User: Here are a DUF429 domain-containing protein from Roseivirga and a 65-residue minibinder.

Target: MVCGIDYGSKMAGTTSVCYIKEGVVKIERSTKKQDADAMILAFCQREQPELIALDAPLSLPGVYSAKDGFQDYFYRVCDKELKAMSPMFLGGLTARAMKLKAMLSEIKIIEAYPVFRAKALELHKFGYRGKTPDIKAILNKLGGVFATAEILSSHDMDALLCLEIGQRFLQKKTQRSGLVEEGVIYY

Starting binder: PDEDELEEFRRGIEELIEVAAEQARKNGKASPKQIERILRAIRQFPENHPDEFFERMRRKKKYRR

Modelled complex:
């Protein structure tokens, strides 16, 4: 079973975990002053996902590795190709994501980028990440089980898109950007 | 950037140093000298690229990933 995670600040209440149980999309949400990493770890122990699609950098630019041939101090190739935010600018978020992956070493974790997926699906036409998104229209565009989702925030929506990416990854229907030795984003 | 933003960034860099050290040790492919070089590069990142970094960081504050 697969889950998608929109990964927010540790205590801000902006992390959503999205998964499917008994044919229905379920969403688990952090609250303010709740440790979002503890919530994710408890979720993993309880539901035991085989794949996590996570919206956060899982690696640093290759210049910070032992390997030669990298010179960019800000961006990985995947970040440049998808116009994603630098792992270095995200700082502590990147560090937390990398630690989380290391702690969950028995679970496959892929880096997802729901903003780029939303762009490919033209979800901006339905107010994606806007003030008054047409949630029903977006859910209908995704179709299938995703239409059962009860979206309460843009974080829920991004987690749902991460789940959609994760399901397509298992079907070998995702695209990817980046270099295996530096970092790969699926979308 | 104000002093609170700078302090938050510095804390983020220290956290990156911690995770990079742990990752490098677990991989076993890097020598002690290579690990030291990697950690030094991360530690020195703010000092080596201040203007470019803070200009790009300013943009980030308007948007999440």
């Amino acid at each position: 079973m697969v889950c998608g995670i929109d990964y927010g600040s540790k205590m801000a209440g902006t992390t959503s975990v999205c998964y499917i149980k008994e044919g229905v999309v379920k969403i688990e949400r952090s609250t303010k002053k709740q440790d979002a990493d503890a919530m994710i770890l408890a979720f993993c122990q309880r539901e035991q996902p085989e794949l996590i699609a996570l919206d956060a950098p899982l690696s640093l630019p290759g210049v910070y590795s032992a390997k030669d041939g990298f010179q960019d101090y800000f961006y990985r190739v995947c970040d440049k190709e998808l116009k994603a935010m630098s792992p270095m600018f995200l700082g502590g978020l990147t560090a937390r994501a990398m630690k989380l992956k290391a702690m969950l070493s028995e679970i496959k974790i892929i880096e997802a980028y729901p903003v780029f997926r939303a762009k490919a699906l033209e979800l901006h036409k339905f107010g994606y990440r806007g003030k008054t998104p047409d949630i029903k229209a977006i859910l209908n565009k995704l179709g299938g089980v995703f239409a059962t989702a009860e979206i309460l925030s843009s974080h829920d929506m991004d987690a749902l898109l991460c789940l959609e990416i994760g399901q397509r990854f298992l079907q070998k229907k995702t695209q990817r950007s980046g270099l295996v030795e530096e970092g790969v984003i699926y979308y | 950037p104000d002093e609170d933003e700078l302090e938050e960034f510095r804390r983020g860099i220290e956290e990156l140093i911690e995770v990079a050290a742990e990752q490098a040790r677990k991989n076993g492919k890097a020598s002690p000298k290579q690990i030291e070089r990697i950690l030094r590069a991360i530690r020195q990142f703010p000092e080596n690229h201040p203007d470019e970094f803070f200009e790009r960081m300013r943009r980030k504050k308007k948007y999440r990933r």

What does the site look like?

Model: The binder's first helix lies against target M88, G91, T94, A95, M98 and K99. Its second meets target Y64, Y73 and F74, and its third reaches F89 and L90. Its tail ends near the acidic target residues D55 and E111. Every structure and verdict here comes from computation, not from measured binding.

User: Would E18S, R37E and F45Y together tighten or loosen the grip? Binder E18 forms a salt bridge with target K99, R37 grazes S65 and A66, and F45 rests against Y73, F74 and M88.

Model: Loosen it, the prediction says, and no reliable pose emerges. Losing the salt bridge or adding a hydroxyl among the aromatics could hurt, but the swaps cannot be separated. The starting design remains the running best.

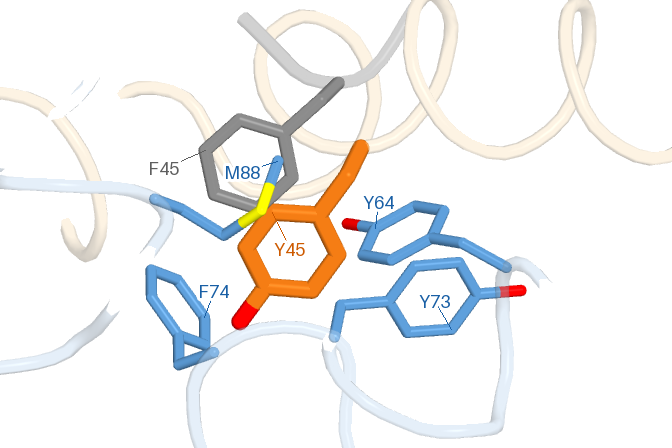
F45Y overlaid near target Y64, Y73, F74 and M88, with the old side chain gray, the new one orange and target residues blue. In every panel, a dashed line is a polar contact in that particular model; the description keeps to bonds found in a majority of the models.

User: Binder M57, in the third helix, has no stable contact. Is the M57Q variant a weaker or stronger partner?

Model: Apparently neither, as modelled. Q57 hydrogen-bonds to target Y75 and touches F89, while binder R56 loses F89, so the changes may cancel. The swap is not kept.

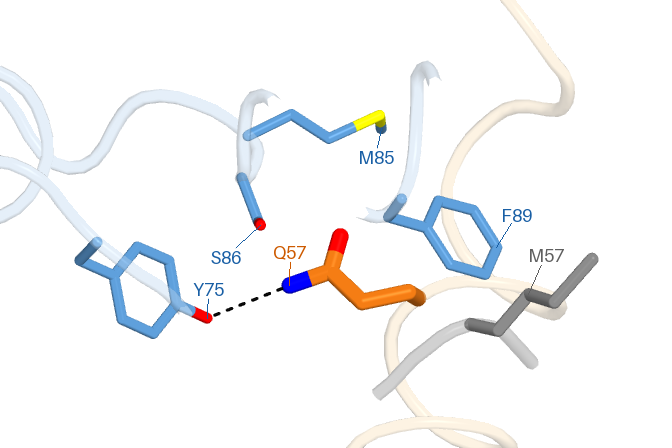
M57Q with target Y75, M85, S86 and F89.

User: In the same helix, E52 leans on target F74. How does E52Y alter recognition?

Model: Predicted recognition is essentially unchanged. Y52 keeps F74, reaches F89 and hydrogen-bonds to its backbone, yet these extra contacts bring no clear benefit. The running best stands.

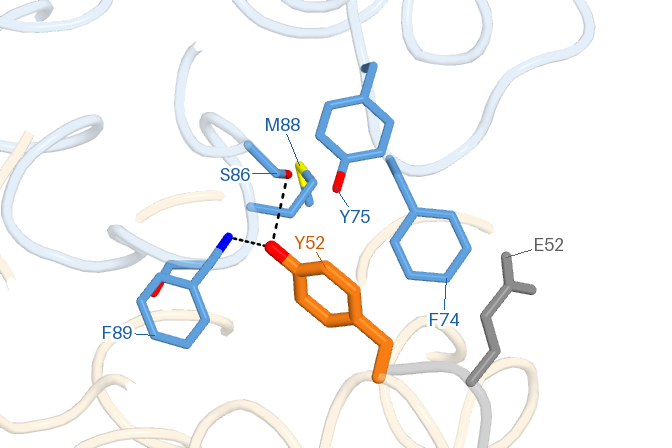
E52Y with target F74, Y75, S86, M88 and F89.

User: G12, in the first helix, just brushes target G91 and G92. Does G12E strengthen the hold?

Model: No, computed binding gets weaker, with no dependable pose. Glycine facing glycines lets helices approach closely, so a charged side chain probably lacks room. G12 stays.

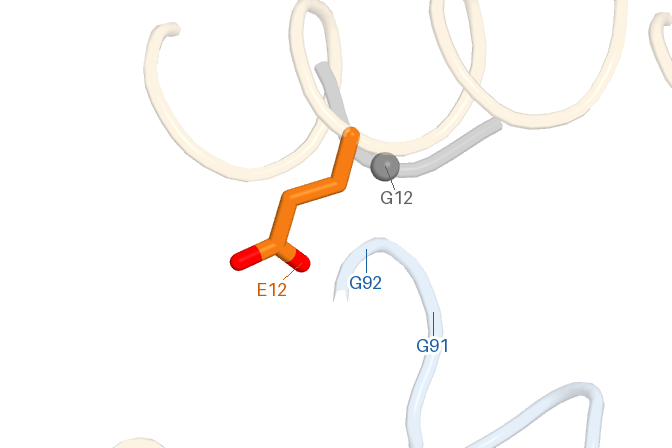
G12E opposite target G91 and G92.

User: Binder K26 grazes target A102. R64, in the tail, hydrogen-bonds to S154 and H155 and pairs with D158, but sits near the positive R129. Would K26L with R64S tighten or loosen the grip?

Model: Loosen it, by prediction, and the pair is dropped. Without a trustworthy pose or separate tests, neither swap can be blamed.

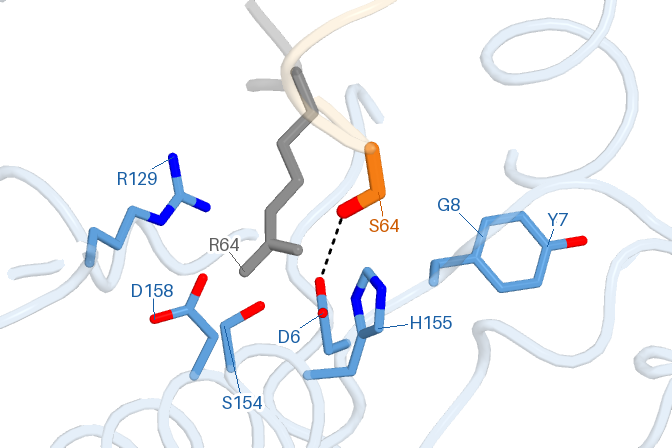
R64S near target R129, S154, H155 and D158.

User: Binder A41 touches target Y64, and H49 touches Y73 and F74. K60 lies along M85, F89 and L90, hydrogen-bonding to the F89 backbone. Is the A41L, H49N, K60F variant a weaker or stronger partner?

Model: Stronger, it appears from the model, and it becomes the running best. L41 stays on Y64, N49 keeps F74, and F60 only skims F89. Leucine may cover the tyrosine better, and removing lysine's charge may suit this greasy patch, but the contacts don't clearly explain the gain.

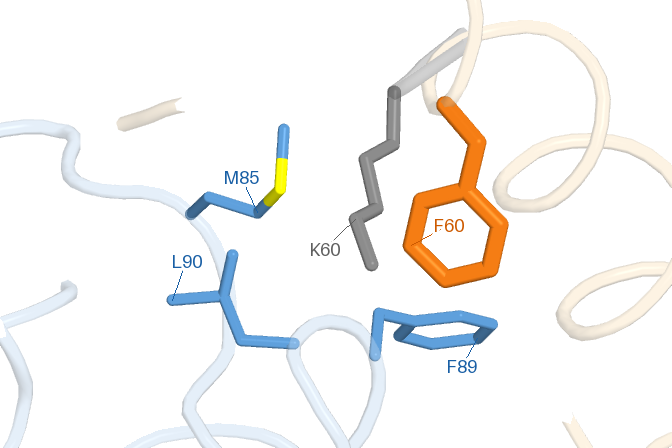
K60F with target M85, F89 and L90.

User: The binder's terminal R65 forms salt bridges with target D55 and E111 and hydrogen-bonds to the A112 backbone, with R76 nearby. How does R65I alter recognition?

Model: Predicted recognition worsens sharply, and no convincing pose remains. Isoleucine offers neither charge nor side-chain hydrogen bonds, which this acidic pocket probably needs. R65 stays.

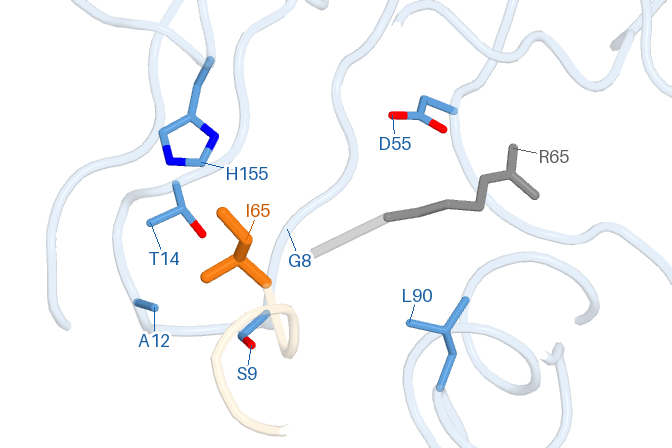
R65I overlaid near target G8, S9, D55, L90 and H155.

User: E15, in the first helix, grazes target G92 and A95, while R64 still engages S154, H155 and D158 beside R129. Does E15L with R64G strengthen the hold?

Model: Yes, it greatly strengthens predicted binding, giving a new running best. The pose shifts: L15 settles against A95, G64 only brushes R129 and H155, and binder E8 reaches target S9 and K10. Leucine plausibly suits the nonpolar helix face, and glycine may free the tail. Serine also removed the repulsion with R129, in a pair that did worse, so charge relief is not an established cause.

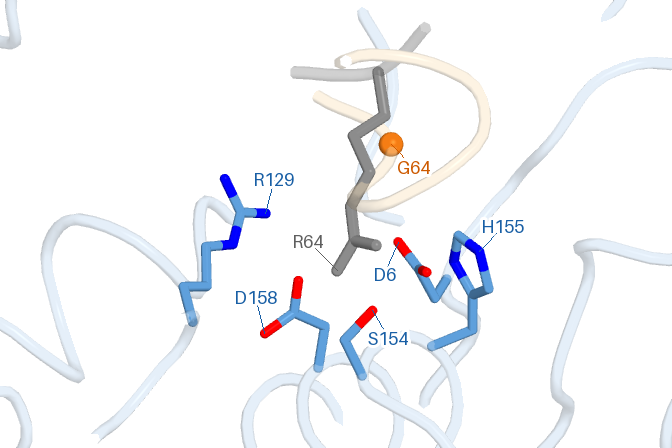
R64G near target D6, R129, S154, H155 and D158.

User: Binder E5 is in slight contact with target A12 and K32, and L39 with Y64. Would E5Q with L39T tighten or loosen the grip?

Model: Loosen it greatly, in the model, so neither is kept. Neither new residue holds a contact, the pose moves, and binder E8 leaves S9 and K10. Threonine may weaken the second helix, but such faint original contacts explain little.

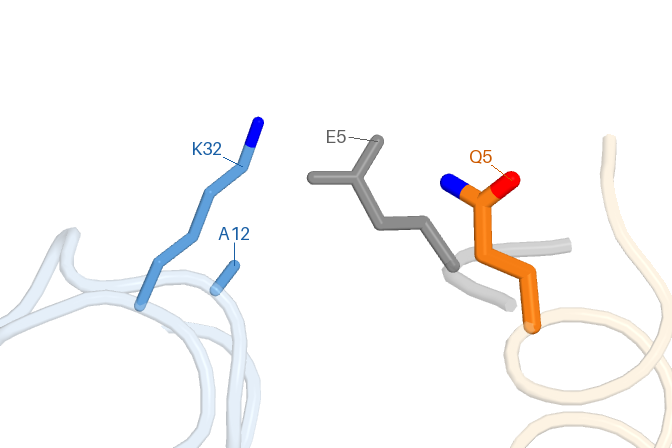
E5Q near target A12 and K32.

User: P46 in the second helix and R56 in the third now lack stable contacts. Is the P46L, R56S variant a weaker or stronger partner?

Model: Stronger, the prediction suggests, and both join the running best. L46 meets target M88 and F89, and S56 fits against F89. In the shifted pose, binder E18 pairs with K99 while E8 lets go of S9 and K10. Leucine likely adds hydrophobic cover and steadies the helix, and serine may make room, though the credit cannot be divided.

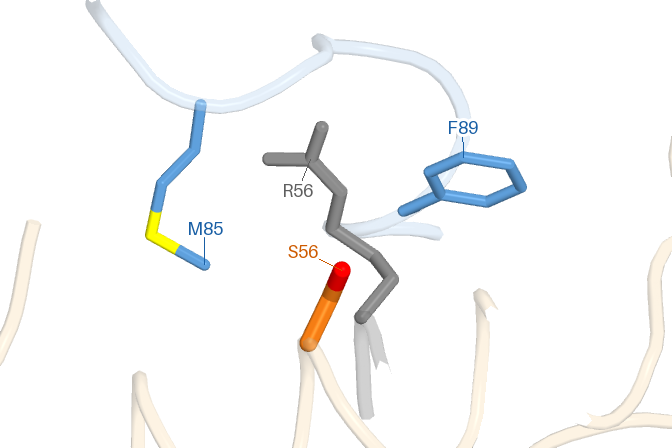
R56S near target M85 and F89, with the old binder overlaid on the new pose.

User: Binder I38 rests on target Y64 and S65, and E52 now on F89. How does I38P with E52L alter recognition?

Model: Modelled recognition worsens greatly, and both are discarded. P38 touches V63 and Y64 and L52 keeps F89, but binder L41 loses Y64 and F45 loses Y73 and M88. Proline distorting the second helix is a plausible, unisolated cause.

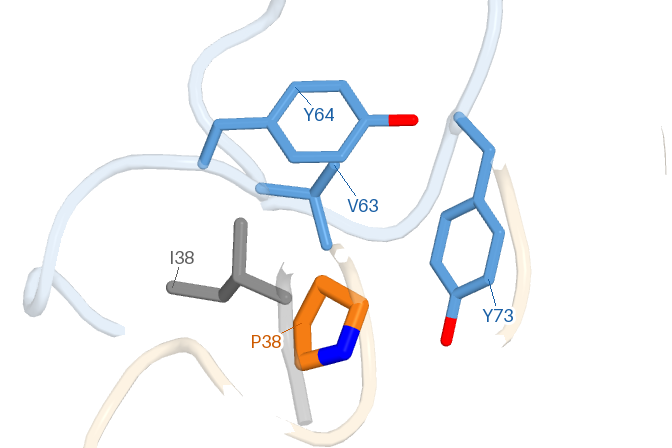
I38P overlaid near target V63, Y64 and Y73.

User: A24, in the first helix, makes no lasting contact. Does A24L strengthen the hold?

Model: No, predicted binding stays roughly where it was. L24 reaches target S65 while binder M57 loses L90. A polar serine probably offers leucine little, and the running best is unchanged.

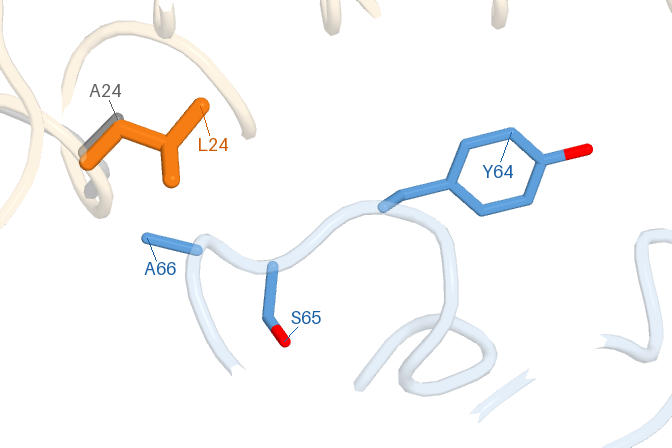
A24L near target Y64, S65 and A66.

User: Binder A30, in a loop, skims target A66. L46 sits on M88 and F89, and R65 bridges D55 and E111. Would A30Q, L46F and R65W tighten or loosen the grip?

Model: Loosen it severely, as computed, so none carries forward. Q30 still skims A66, F46 keeps only M88, and W65 merely grazes Y7, G8 and L93. The lost salt bridges are the likeliest cause, given R65I, though the other swaps may contribute.

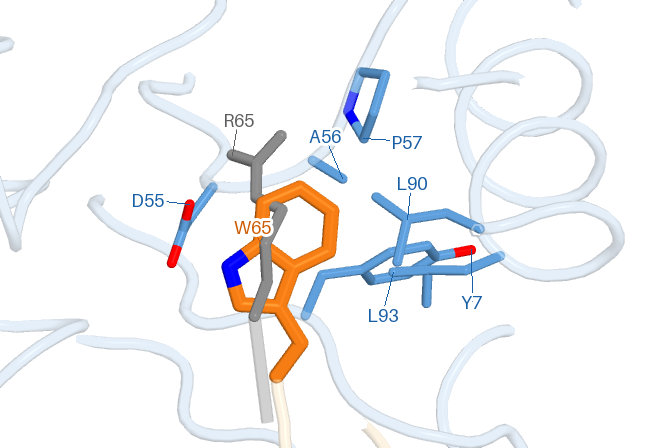
R65W overlaid near target Y7, D55, A56, P57, L90 and L93.

User: Binder F45 now nestles among target Y64, Y73, F74, M88 and F89, and A30 still brushes A66. Is the A30M, F45Y variant a weaker or stronger partner?

Model: Much weaker, it appears from the prediction, and it is set aside. The pose shifts, M30 grazes V63, Y45 retains only F74 and F89, and the bridge from binder E18 to K99 breaks. Both variants carrying F45Y do worse, suggesting its hydroxyl fits poorly, but neither isolates it.

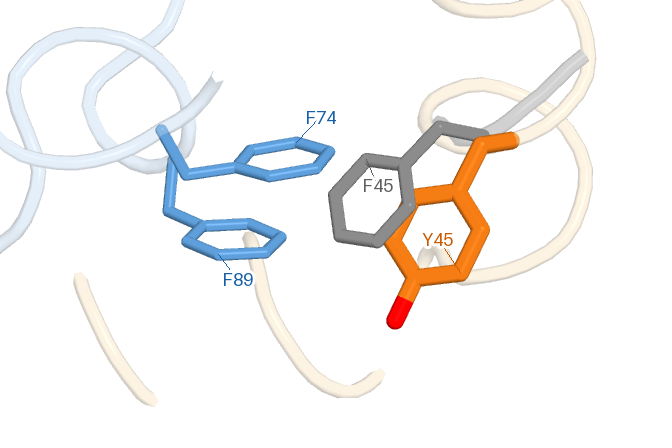
F45Y overlaid near target F74 and F89.

User: M57 lies against target L90 in the running best. How does M57Q alter recognition in this setting?

Model: Predicted recognition improves, making this the running best. Q57 hydrogen-bonds to the backbone of target F89 and L90, although binder F45 loses M88 and F89. Earlier, the same swap reached Y75 without benefit, so the intervening changes probably position its amide better.

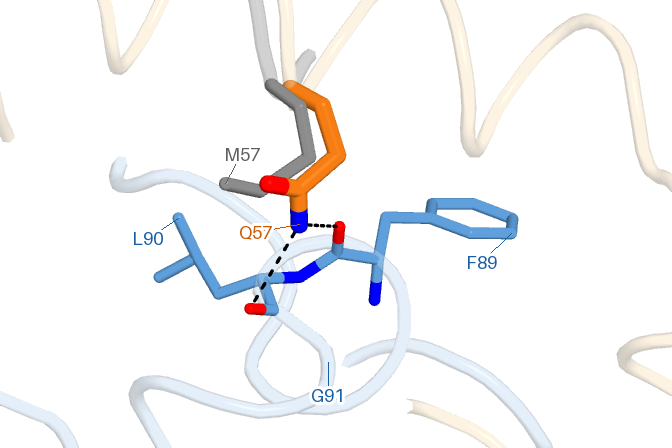
M57Q with target F89, L90 and G91.

User: Binder L16 fits against target M88, G91 and T94, and I38 against Y64 and S65. Does L16F with I38M strengthen the hold?

Model: No, modelled binding gets far weaker, and both are dropped. F16 reaches L60 and A95 but leaves T94, and M38 keeps only Y64. Binder L46 loses F89 and F53 loses G91. The bulkier ring may wedge the surfaces apart, though methionine could share the blame.

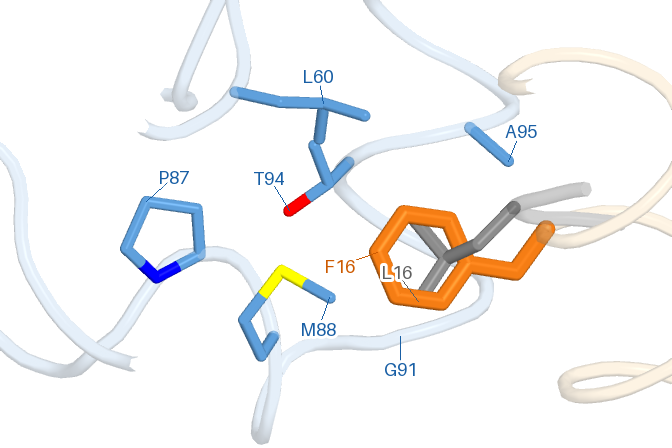
L16F with target L60, M88, G91, T94 and A95.

User: Binder L15 now just brushes target G92 and A95, E22 has no stable partner, and R65 pairs with D55 and E111. Would L15I, E22Y and R65F tighten or loosen the grip?

Model: Loosen it drastically, by prediction, leaving no credible pose. Phenylalanine cannot replace the salt bridges, which may be explanation enough, so little can be said about the other swaps. The running best holds.

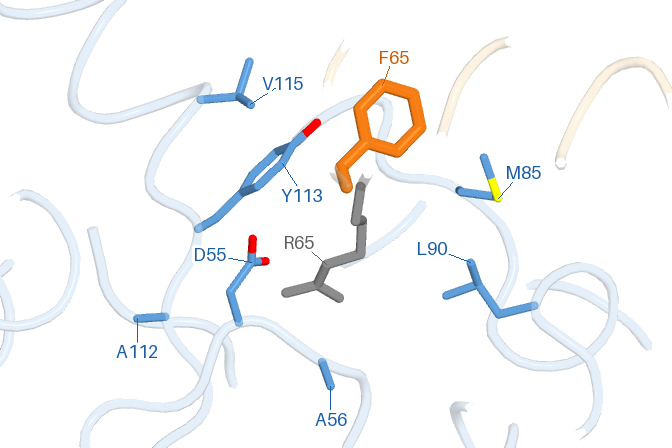
R65F near target D55, A56, M85, A112 and Y113.

User: Besides those salt bridges, binder R65 lies against target A56, M85 and Y113, close to the positive R76. Is the R65E variant a weaker or stronger partner?

Model: Far weaker, it appears from the model. E65 finds no stable contact, the pose shifts, and binder L41 loses Y64. Repulsion from D55 and E111 probably outweighs any attraction to R76, so arginine stays.

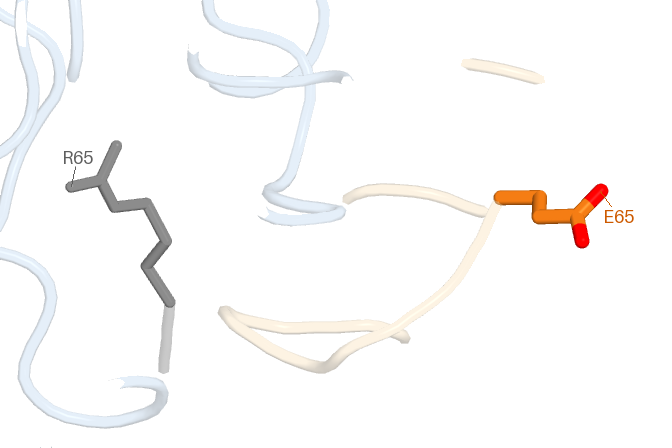
R65E overlaid, with no target residue close enough to draw.

User: Which design is best overall, and what does this target want?

Model: The best carries E15L, A41L, P46L, H49N, R56S, M57Q, K60F and R64G. Its interface is confidently modelled, and it is predicted to bind far better than the start.

Final binder: PDEDELEEFRRGIELLIEVAAEQARKNGKASPKQIERILRLIRQFLENNPDEFFESQRRFKKYGR

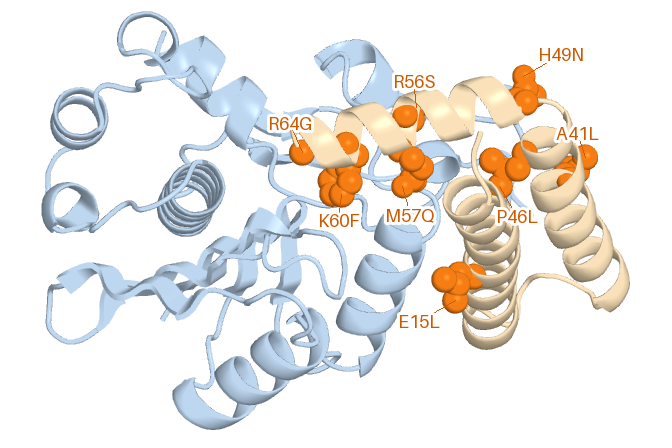
The final complex, target pale blue and binder pale orange, with side chains that differ from the start as orange spheres.

The predictions most clearly favor arginine at binder position 65, pairing with target D55 and E111. Every step replacing it does far worse.

They also favor a hydrophobic face: binder L16 and V19 against the target helix around G91 to M98, I38, L41 and I42 on Y64, F45 on Y73 and F74, and L46, F53 and F60 around M88 to L93. Binder E18 supplies a salt bridge to K99, and Q57 an amide for the F89 and L90 backbone. Leucine at 15 and small residues at 56 and 64 belong to the favored design, though each arrives with another swap.

The predictions argue against glutamate at binder position 12 and hydrophobic or acidic residues at 65. More tentatively, they disfavor proline at 38, tyrosine at 45 and phenylalanine at 16. Extra contacts alone, as with E52Y and A24L, bring no predicted gain.